Editing a minibinder against TsaE

The target was TsaE from Chloroflexota, a protein involved in making the tRNA modification threonylcarbamoyladenosine. Its binding site was a largely hydrophobic surface formed by a helix and neighbouring strands, bordered by loops.

Target sequence: MKTSFVSHSPAETREFGRKLGALLRPGSLLCLQGDLGAGKTTLTQGVAAGWGSADPVSSPTFVMVNLYRAADGTPLYHMDAYRIENLREAAELGLDEMLAEGALIVEWPERIAALLPASRLWLTMEHLGETERKITVNAE

Starting minibinder, 93 residues: MTIEEFIEKTKKKMEEALKNGDISSYKQYRALFEELLEIKKNGISEESKKEIEEIINELREKSDEDNRILKIALILIFIVMNLDAEERERERR

Predicted structure:
Amino acid sequence: MKTSFVSHSPAETREFGRKLGALLRPGSLLCLQGDLGAGKTTLTQGVAAGWGSADPVSSPTFVMVNLYRAADGTPLYHMDAYRIENLREAAELGLDEMLAEGALIVEWPERIAALLPASRLWLTMEHLGETERKITVNAE
Amino acid sequence: MTIEEFIEKTKKKMEEALKNGDISSYKQYRALFEELLEIKKNGISEESKKEIEEIINELREKSDEDNRILKIALILIFIVMNLDAEERERERR
């Protein structure tokens, strides 16, 4: 079952992210599937704000994992699986430990889908125009 | 998912909670069901948004490990945001 929303601006994408981030708890897994320019970093900026972090948000593509902390120190991990070449490499990143400590956002989750818990939120993001992004979730 | 489809799924969850003797969940899903029917009949309002947020918070307090509540909350966010967009467009016309 799928539900979708069309954002018409980066501000709208960030506001959706803020609402989503406020819902996340330690153990929550958020998967963001979408091509470059689909708005994943903009959405993550909102999610980090809703999580309660003031830490700057950037793409983790080269460092593989970023960390944004809420005021109480609870971590929101932000991983990019784009450069992962095989599942053994991904398994060594410590996904279980990250989820035990905090919440985890995974970009390009399809590259490591076999390692991800079934208990997750999987969002697909599409670039529809200069300012329009479609965000879709499979709720079940 | 349309609001009509979500109303039907909420009704099923309400009935399931009652069958299982989970009266607390039954009451919360019933409150959500009734609010969704009001929104379908009369449209979305700021009062409607506040009521939905309260219901979501109560469901989450009851279920601390159930990803289903998180998915329900996310669907509600999508529905509210779509209805807000539709209301803003109607007001411009």

The target's helix contributed Phe16, Lys19 and Leu23 to the site, and its strands contributed Phe5, Leu121, Val137 and Ala139. The binder's fourth helix lay against this surface. Each variant was made by editing the best binder so far, called the parent. All structures and outcomes were computed from models of the interface, not measured.

1. Isoleucine 75 to glycine, with isoleucine 77 to leucine, was predicted to weaken binding. In the parent's fourth helix, Ile75 touched target Ala139, and Ile77 lay against target Phe16, Lys19 and Leu23. The variant could not be placed reliably on the target. Glycine may have cost both packing and helix stability, but its effect was not isolated.

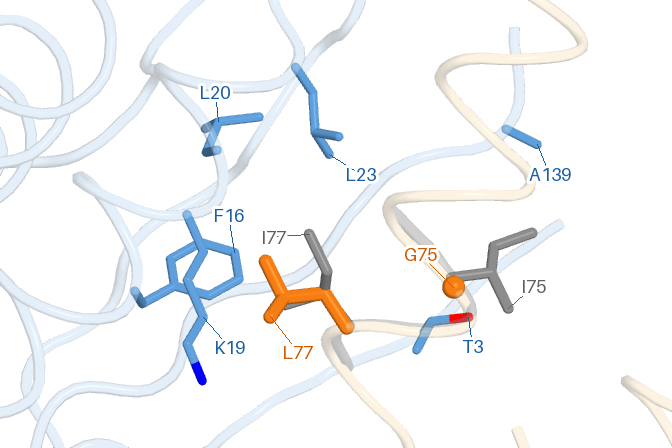
Isoleucine 75 to glycine and isoleucine 77 to leucine, with old side chains gray, new ones orange, and target residues, including Phe16, Leu23 and Ala139, blue. Throughout, dashed lines are the polar contacts of just the one model drawn; the description keeps to bonds found in a majority of the models.

2. Isoleucine 77 to threonine was predicted to be harmless. The smaller side chain kept contact with target Phe16 and Lys19 but lost Leu23, suggesting that this contact was dispensable. Like every variant that brought no gain, it was set aside.

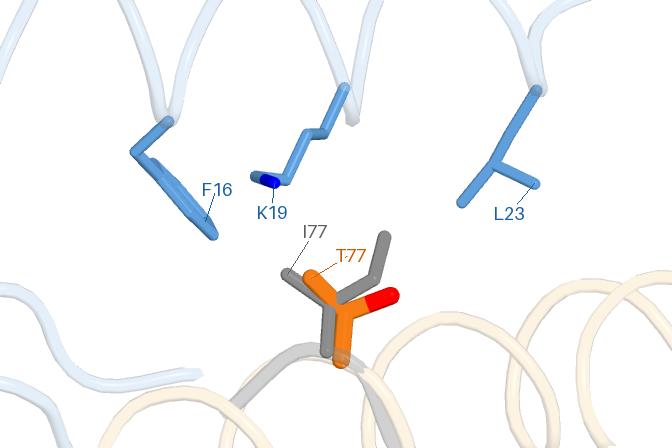
Isoleucine 77 to threonine beside target Phe16, Lys19 and Leu23.

3. Methionine 1 to leucine and phenylalanine 78 to valine left the modelled interface about as good as before. The binder's first residue lost a backbone hydrogen bond to target Lys2. Val78 still met target Thr3, Ser4, Phe5 and Phe16, but no longer reached Ile135, Thr136 or Val137. New packing by binder Leu74 and Ile75 may have offset these losses.

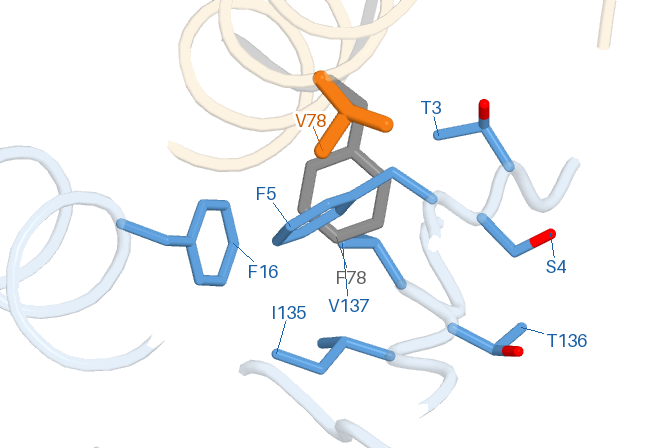
Phenylalanine 78 to valine among target Thr3, Phe5, Phe16 and Val137.

4. With serine 24 to phenylalanine and lysine 71 to glutamine, the modelled interface improved, and both edits were kept. Binder position 24, in the second helix, made no consistent target contact before or after. Gln71 preserved the packing against target Leu121 and Ala139 and added hydrogen bonds to the backbone of Arg120 and Glu140, making its amide the likelier source of the gain.

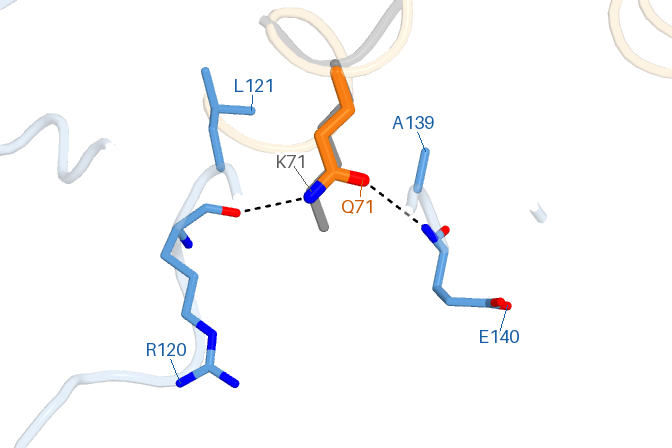
Lysine 71 to glutamine near target Arg120, Leu121, Ala139 and Glu140.

5. Asparagine 67 to glutamate, paired with leucine 74 to lysine, was predicted to be severely damaging. Binder Asn67 had touched target Ser119, while Leu74 had nestled among target Phe16, Leu121 and Val137. No dependable binding arrangement emerged. Burying a charge among those hydrophobic residues was a plausible cause, though the glutamate may have contributed.

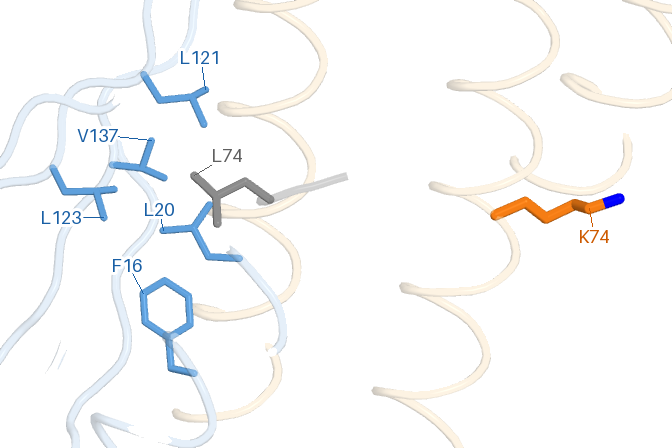
Leucine 74 to lysine, overlaid on the parent's pose, with target Phe16, Leu121 and Val137.

6. Glutamate 61 to aspartate and glutamine 71 to tryptophan were predicted to diminish binding greatly. Binder Glu61, in the third helix, had no regular partner on the target, whereas Gln71 had bonded to the target backbone. The variant's placement was uncertain, but the bulky indole probably could not replace those amide bonds.

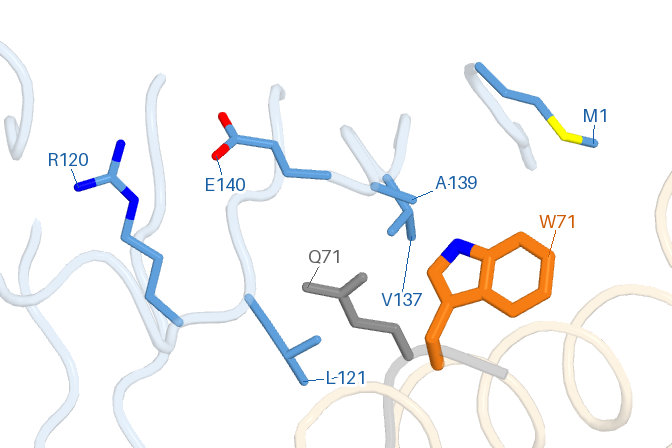
Glutamine 71 to tryptophan beside target Arg120, Leu121 and Glu140.

7. After lysine 9 to arginine and leucine 70 to alanine, the modelled interface deteriorated sharply. Binder Lys9 had only grazed target Met1, but Leu70 had bridged target Leu23 and Leu121. Shortening this hydrophobic bridge seemed the likelier reason that the model found no convincing fit.

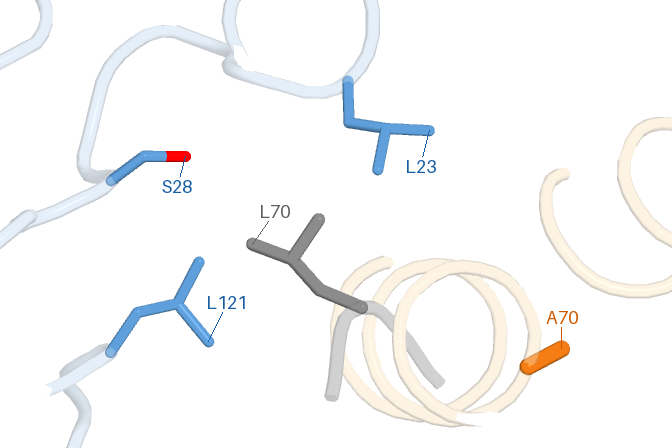
Leucine 70 to alanine, superimposed on the parent's pose, with target Leu23, Ser28 and Leu121.

8. Phenylalanine 78 to valine, now alone, was predicted to strengthen binding and was carried forward. Valine again kept target Thr3 through Phe5 and Phe16 while releasing Ile135 through Val137. Binder Asn67 gained packing and a hydrogen bond to the backbone at target Arg120, and binder Leu74 reached target Leu20. The smaller residue may have let the helix settle better. In variant 3, the accompanying edit or the different parent may have masked this benefit.

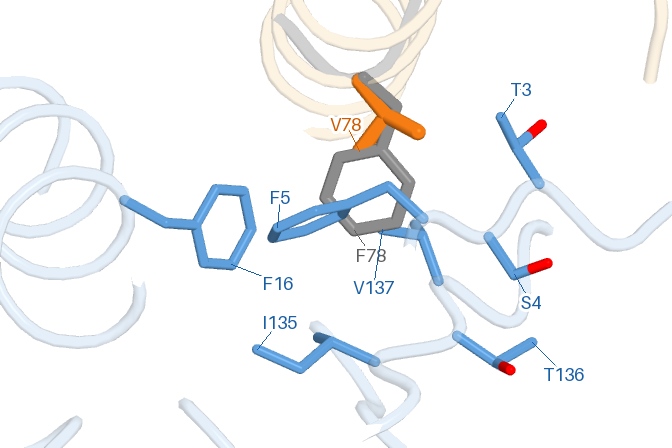
Phenylalanine 78 to valine with target Ser4, Phe5, Phe16 and Ile135.

9. Isoleucine 77 to tyrosine plus asparagine 82 to methionine was predicted to be very harmful. Binder Ile77 had rested on the target helix, and Asn82 had hydrogen-bonded to the backbone of target Ser4. Tyrosine may have crowded the helix, and methionine lacked an amide for that bond, but without a trustworthy model neither explanation could be checked.

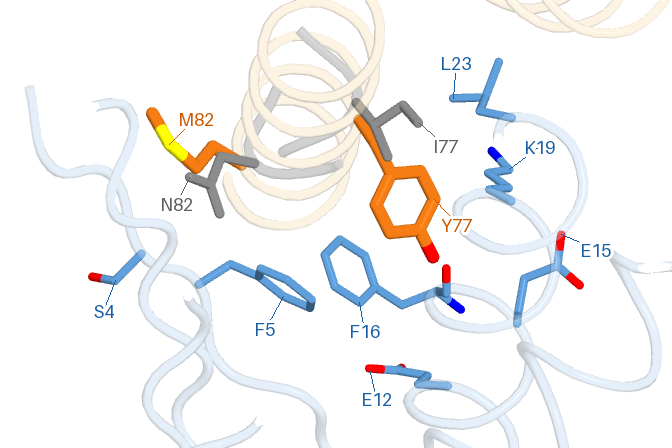
Isoleucine 77 to tyrosine and asparagine 82 to methionine near target Ser4, Phe16, Lys19 and Leu23.

10. Leucine 70 to tryptophan and glutamine 71 to tryptophan were predicted to weaken binding drastically. Both original residues had packed against target Leu121, and the variant had no well-defined position. Two large rings probably exceeded the available space, while also removing the glutamine's hydrogen bonds.

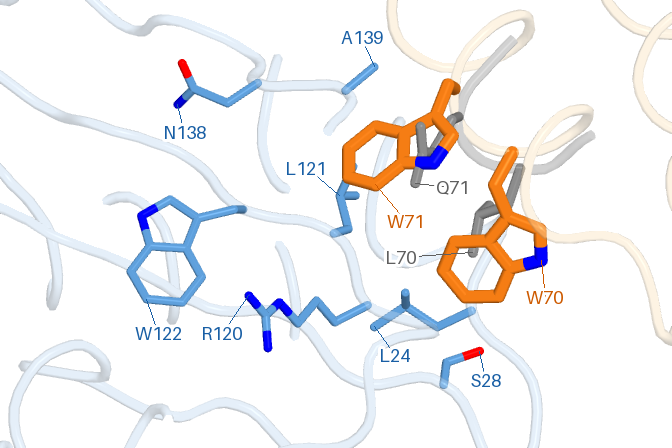
Leucine 70 to tryptophan and glutamine 71 to tryptophan beside target Leu24, Arg120, Leu121 and Ala139.

11. Asparagine 67 to serine, with isoleucine 79 to leucine, was predicted to be tolerated. Binder position 67 exchanged a hydrogen bond to the backbone of target Arg120 for one to Ser119, apparently an even trade. Binder Ile79 had merely brushed target Thr3, so little was lost when leucine made no lasting contact.

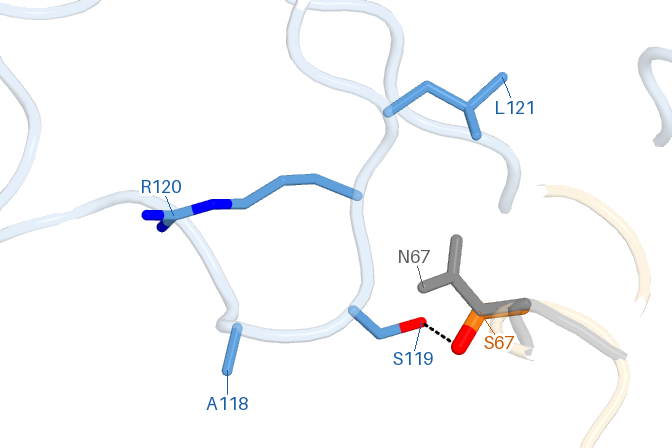
Asparagine 67 to serine beside target Ser119 and Arg120.

12. Methionine 81 to phenylalanine left predicted binding essentially unchanged. The ring retained contact with target Phe5 and Phe16 and added Glu15 and Lys19, while binder Asn82 reached target Phe5. The contacts did not explain why this broader packing brought no gain.

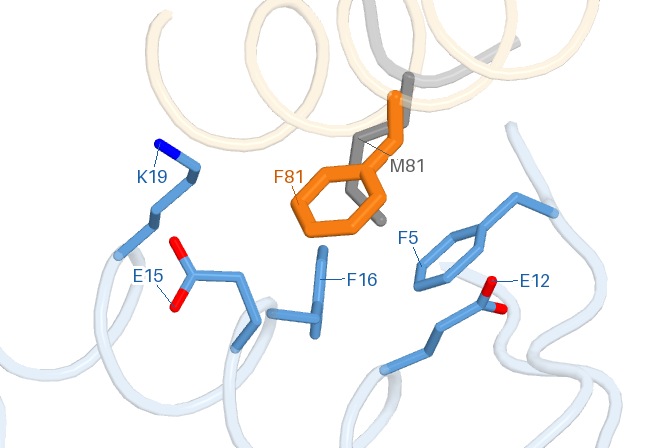
Methionine 81 to phenylalanine with target Phe5, Glu15, Phe16 and Lys19.

13. Arginine 60 to aspartate and leucine 74 to alanine were predicted to boost binding, and the variant became the parent. Binder Arg60 had bonded to the backbone of target Leu23 but sat near the similarly charged Arg25; Asp60 made no persistent contact. Ala74 kept target Leu121 and Val137 while losing Phe16 and Leu20, and binder Met1, Gln71 and Ile77 also lost contacts. However, binder Phe24 now packed against target Arg25 and Pro26, and binder Ser25 hydrogen-bonded to that arginine. Relieved repulsion, reduced bulk or both may have drawn the second helix in.

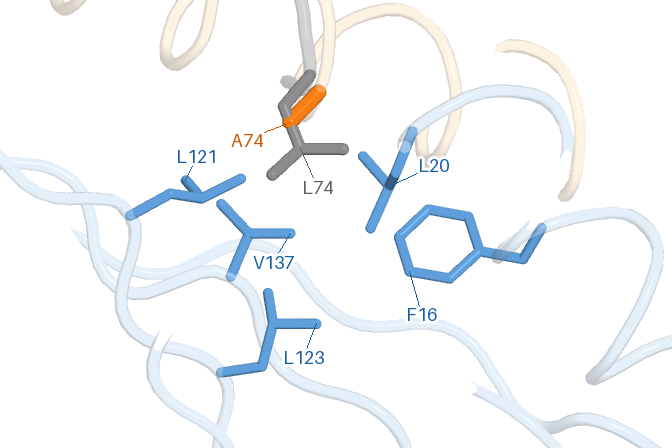
Leucine 74 to alanine among target Phe16, Leu20, Leu121 and Val137.

14. With serine 25 to glutamine and valine 78 to serine, the modelled interface deteriorated. Binder Gln25 lost the hydrogen bond to target Arg25. Ser78 bonded to the backbone of target Ser4 but gave up valine's packing, including that against Phe5 and Phe16. The new polar bond apparently could not repay the combined losses.

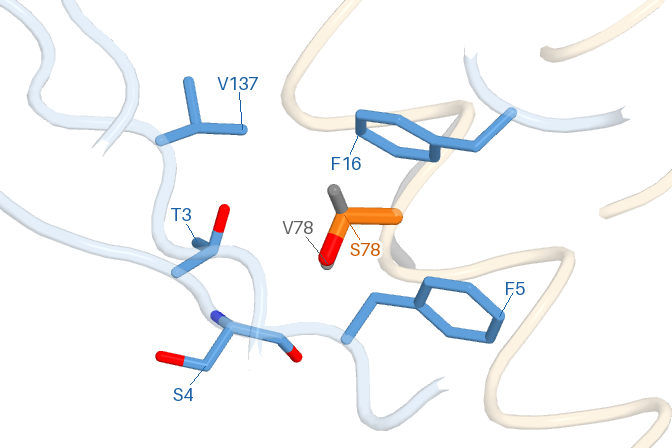
Valine 78 to serine near target Thr3, Ser4, Phe5 and Phe16.

15. Glutamine 71 to valine and isoleucine 75 to leucine were predicted to be neutral. Val71 still touched target Ala139 but could not bond to Arg120, and Leu75 kept target Val137 but lost Thr3. In this parent, modest hydrophobic side chains seemed sufficient at both positions.

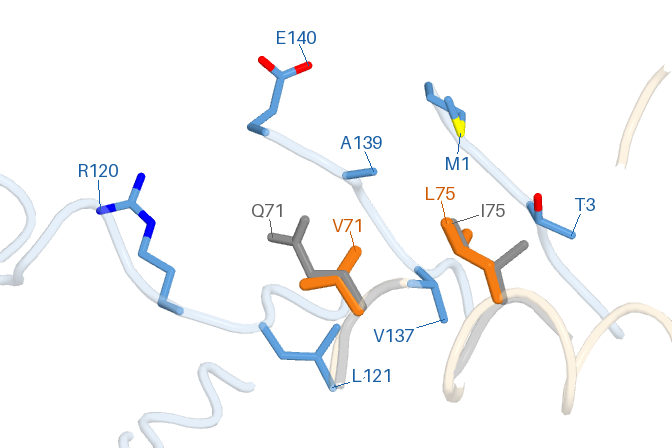
Glutamine 71 to valine and isoleucine 75 to leucine with target Thr3, Arg120, Val137 and Ala139.

16. Alanine 73 to glycine and asparagine 82 to glutamine were predicted to be advantageous and were retained. Gly73 nearly lost touch with target Leu23, while Gln82 kept the bond to the backbone of target Ser4 but left Phe5. Elsewhere, binder Phe24, Ala31 and Ile77 gained packing against target Thr74, Ala22 and Leu20, respectively. Binder Gln28 lost its bond to target Arg25, and Ile75 parted from target Val137. A small repositioning may have produced the gain, which the edited residues' own contacts did not explain.

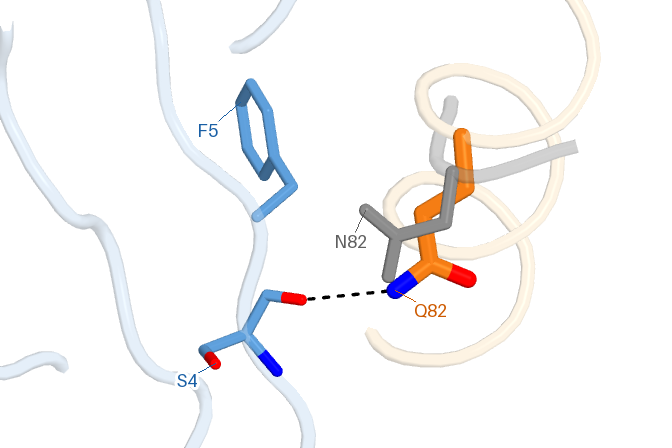
Asparagine 82 to glutamine beside target Ser4 and Phe5.

17. Methionine 81 to phenylalanine, repeated on this parent, made no appreciable difference to predicted binding. The ring added target Glu12 and Glu15 to its contacts with Phe5 and Phe16, but binder Ile77 lost target Leu20, perhaps cancelling any benefit.

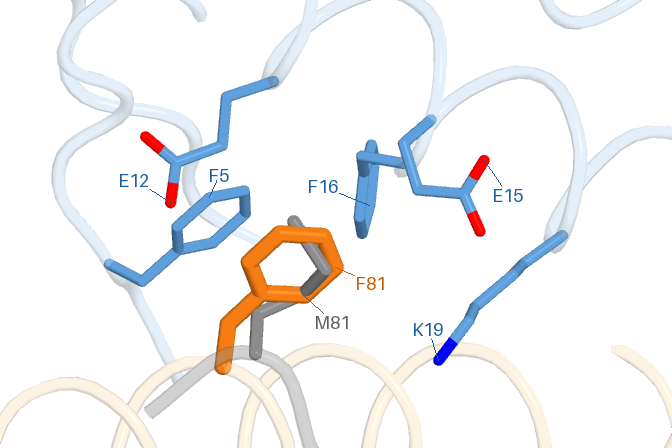
Methionine 81 to phenylalanine near target Phe5, Glu12, Glu15 and Phe16.

The best design was variant 16, whose confidently modelled interface was far better than the starting one. It carried the new residues Phe24, Asp60, Gln71, Gly73, Ala74, Val78 and Gln82.

Final sequence: MTIEEFIEKTKKKMEEALKNGDIFSYKQYRALFEELLEIKKNGISEESKKEIEEIINELDEKSDEDNRILQIGAILIVIVMQLDAEERERERR

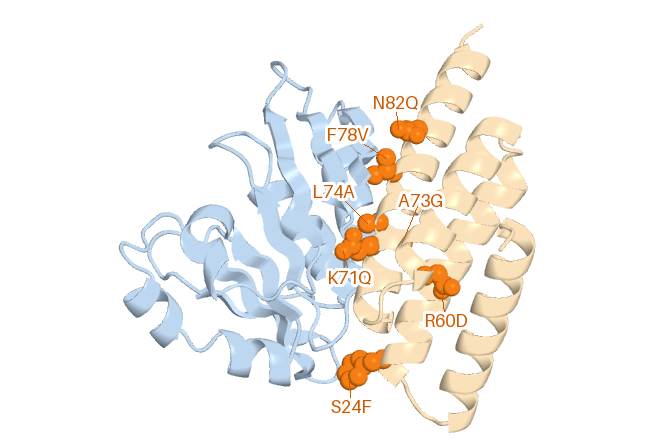
The final complex, with the target pale blue, the binder pale orange and side chains that differ from the start as orange spheres.

Against this target, the predictions favored a helix presenting small to medium hydrophobic side chains. Binder Leu70 bridged target Leu23 and Leu121, Ala74 and Ile75 covered the strands, and Ile77, Val78 and Met81 surrounded target Phe16. Amides at binder positions 67, 71 and 82 bonded to the target backbone, although serine at 67 and valine at 71 were tolerated, as were threonine at 77 and phenylalanine at 81. Around this core, binder Glu35, Asp66 and Arg88 formed salt bridges with target Lys19, Arg25 and Glu12, respectively, while the second helix offered aromatic Phe24 and polar Ser25 to target Arg25.

The predictions disfavored variants with alanine or tryptophan at binder position 70, tryptophan at 71, lysine at 74, glycine at 75, leucine or tyrosine at 77, serine at 78 or methionine at 82, though all came from paired edits. Overall, they favored compact hydrophobic packing with complementary polar edges over added bulk, buried charge or a positive residue beside target Arg25.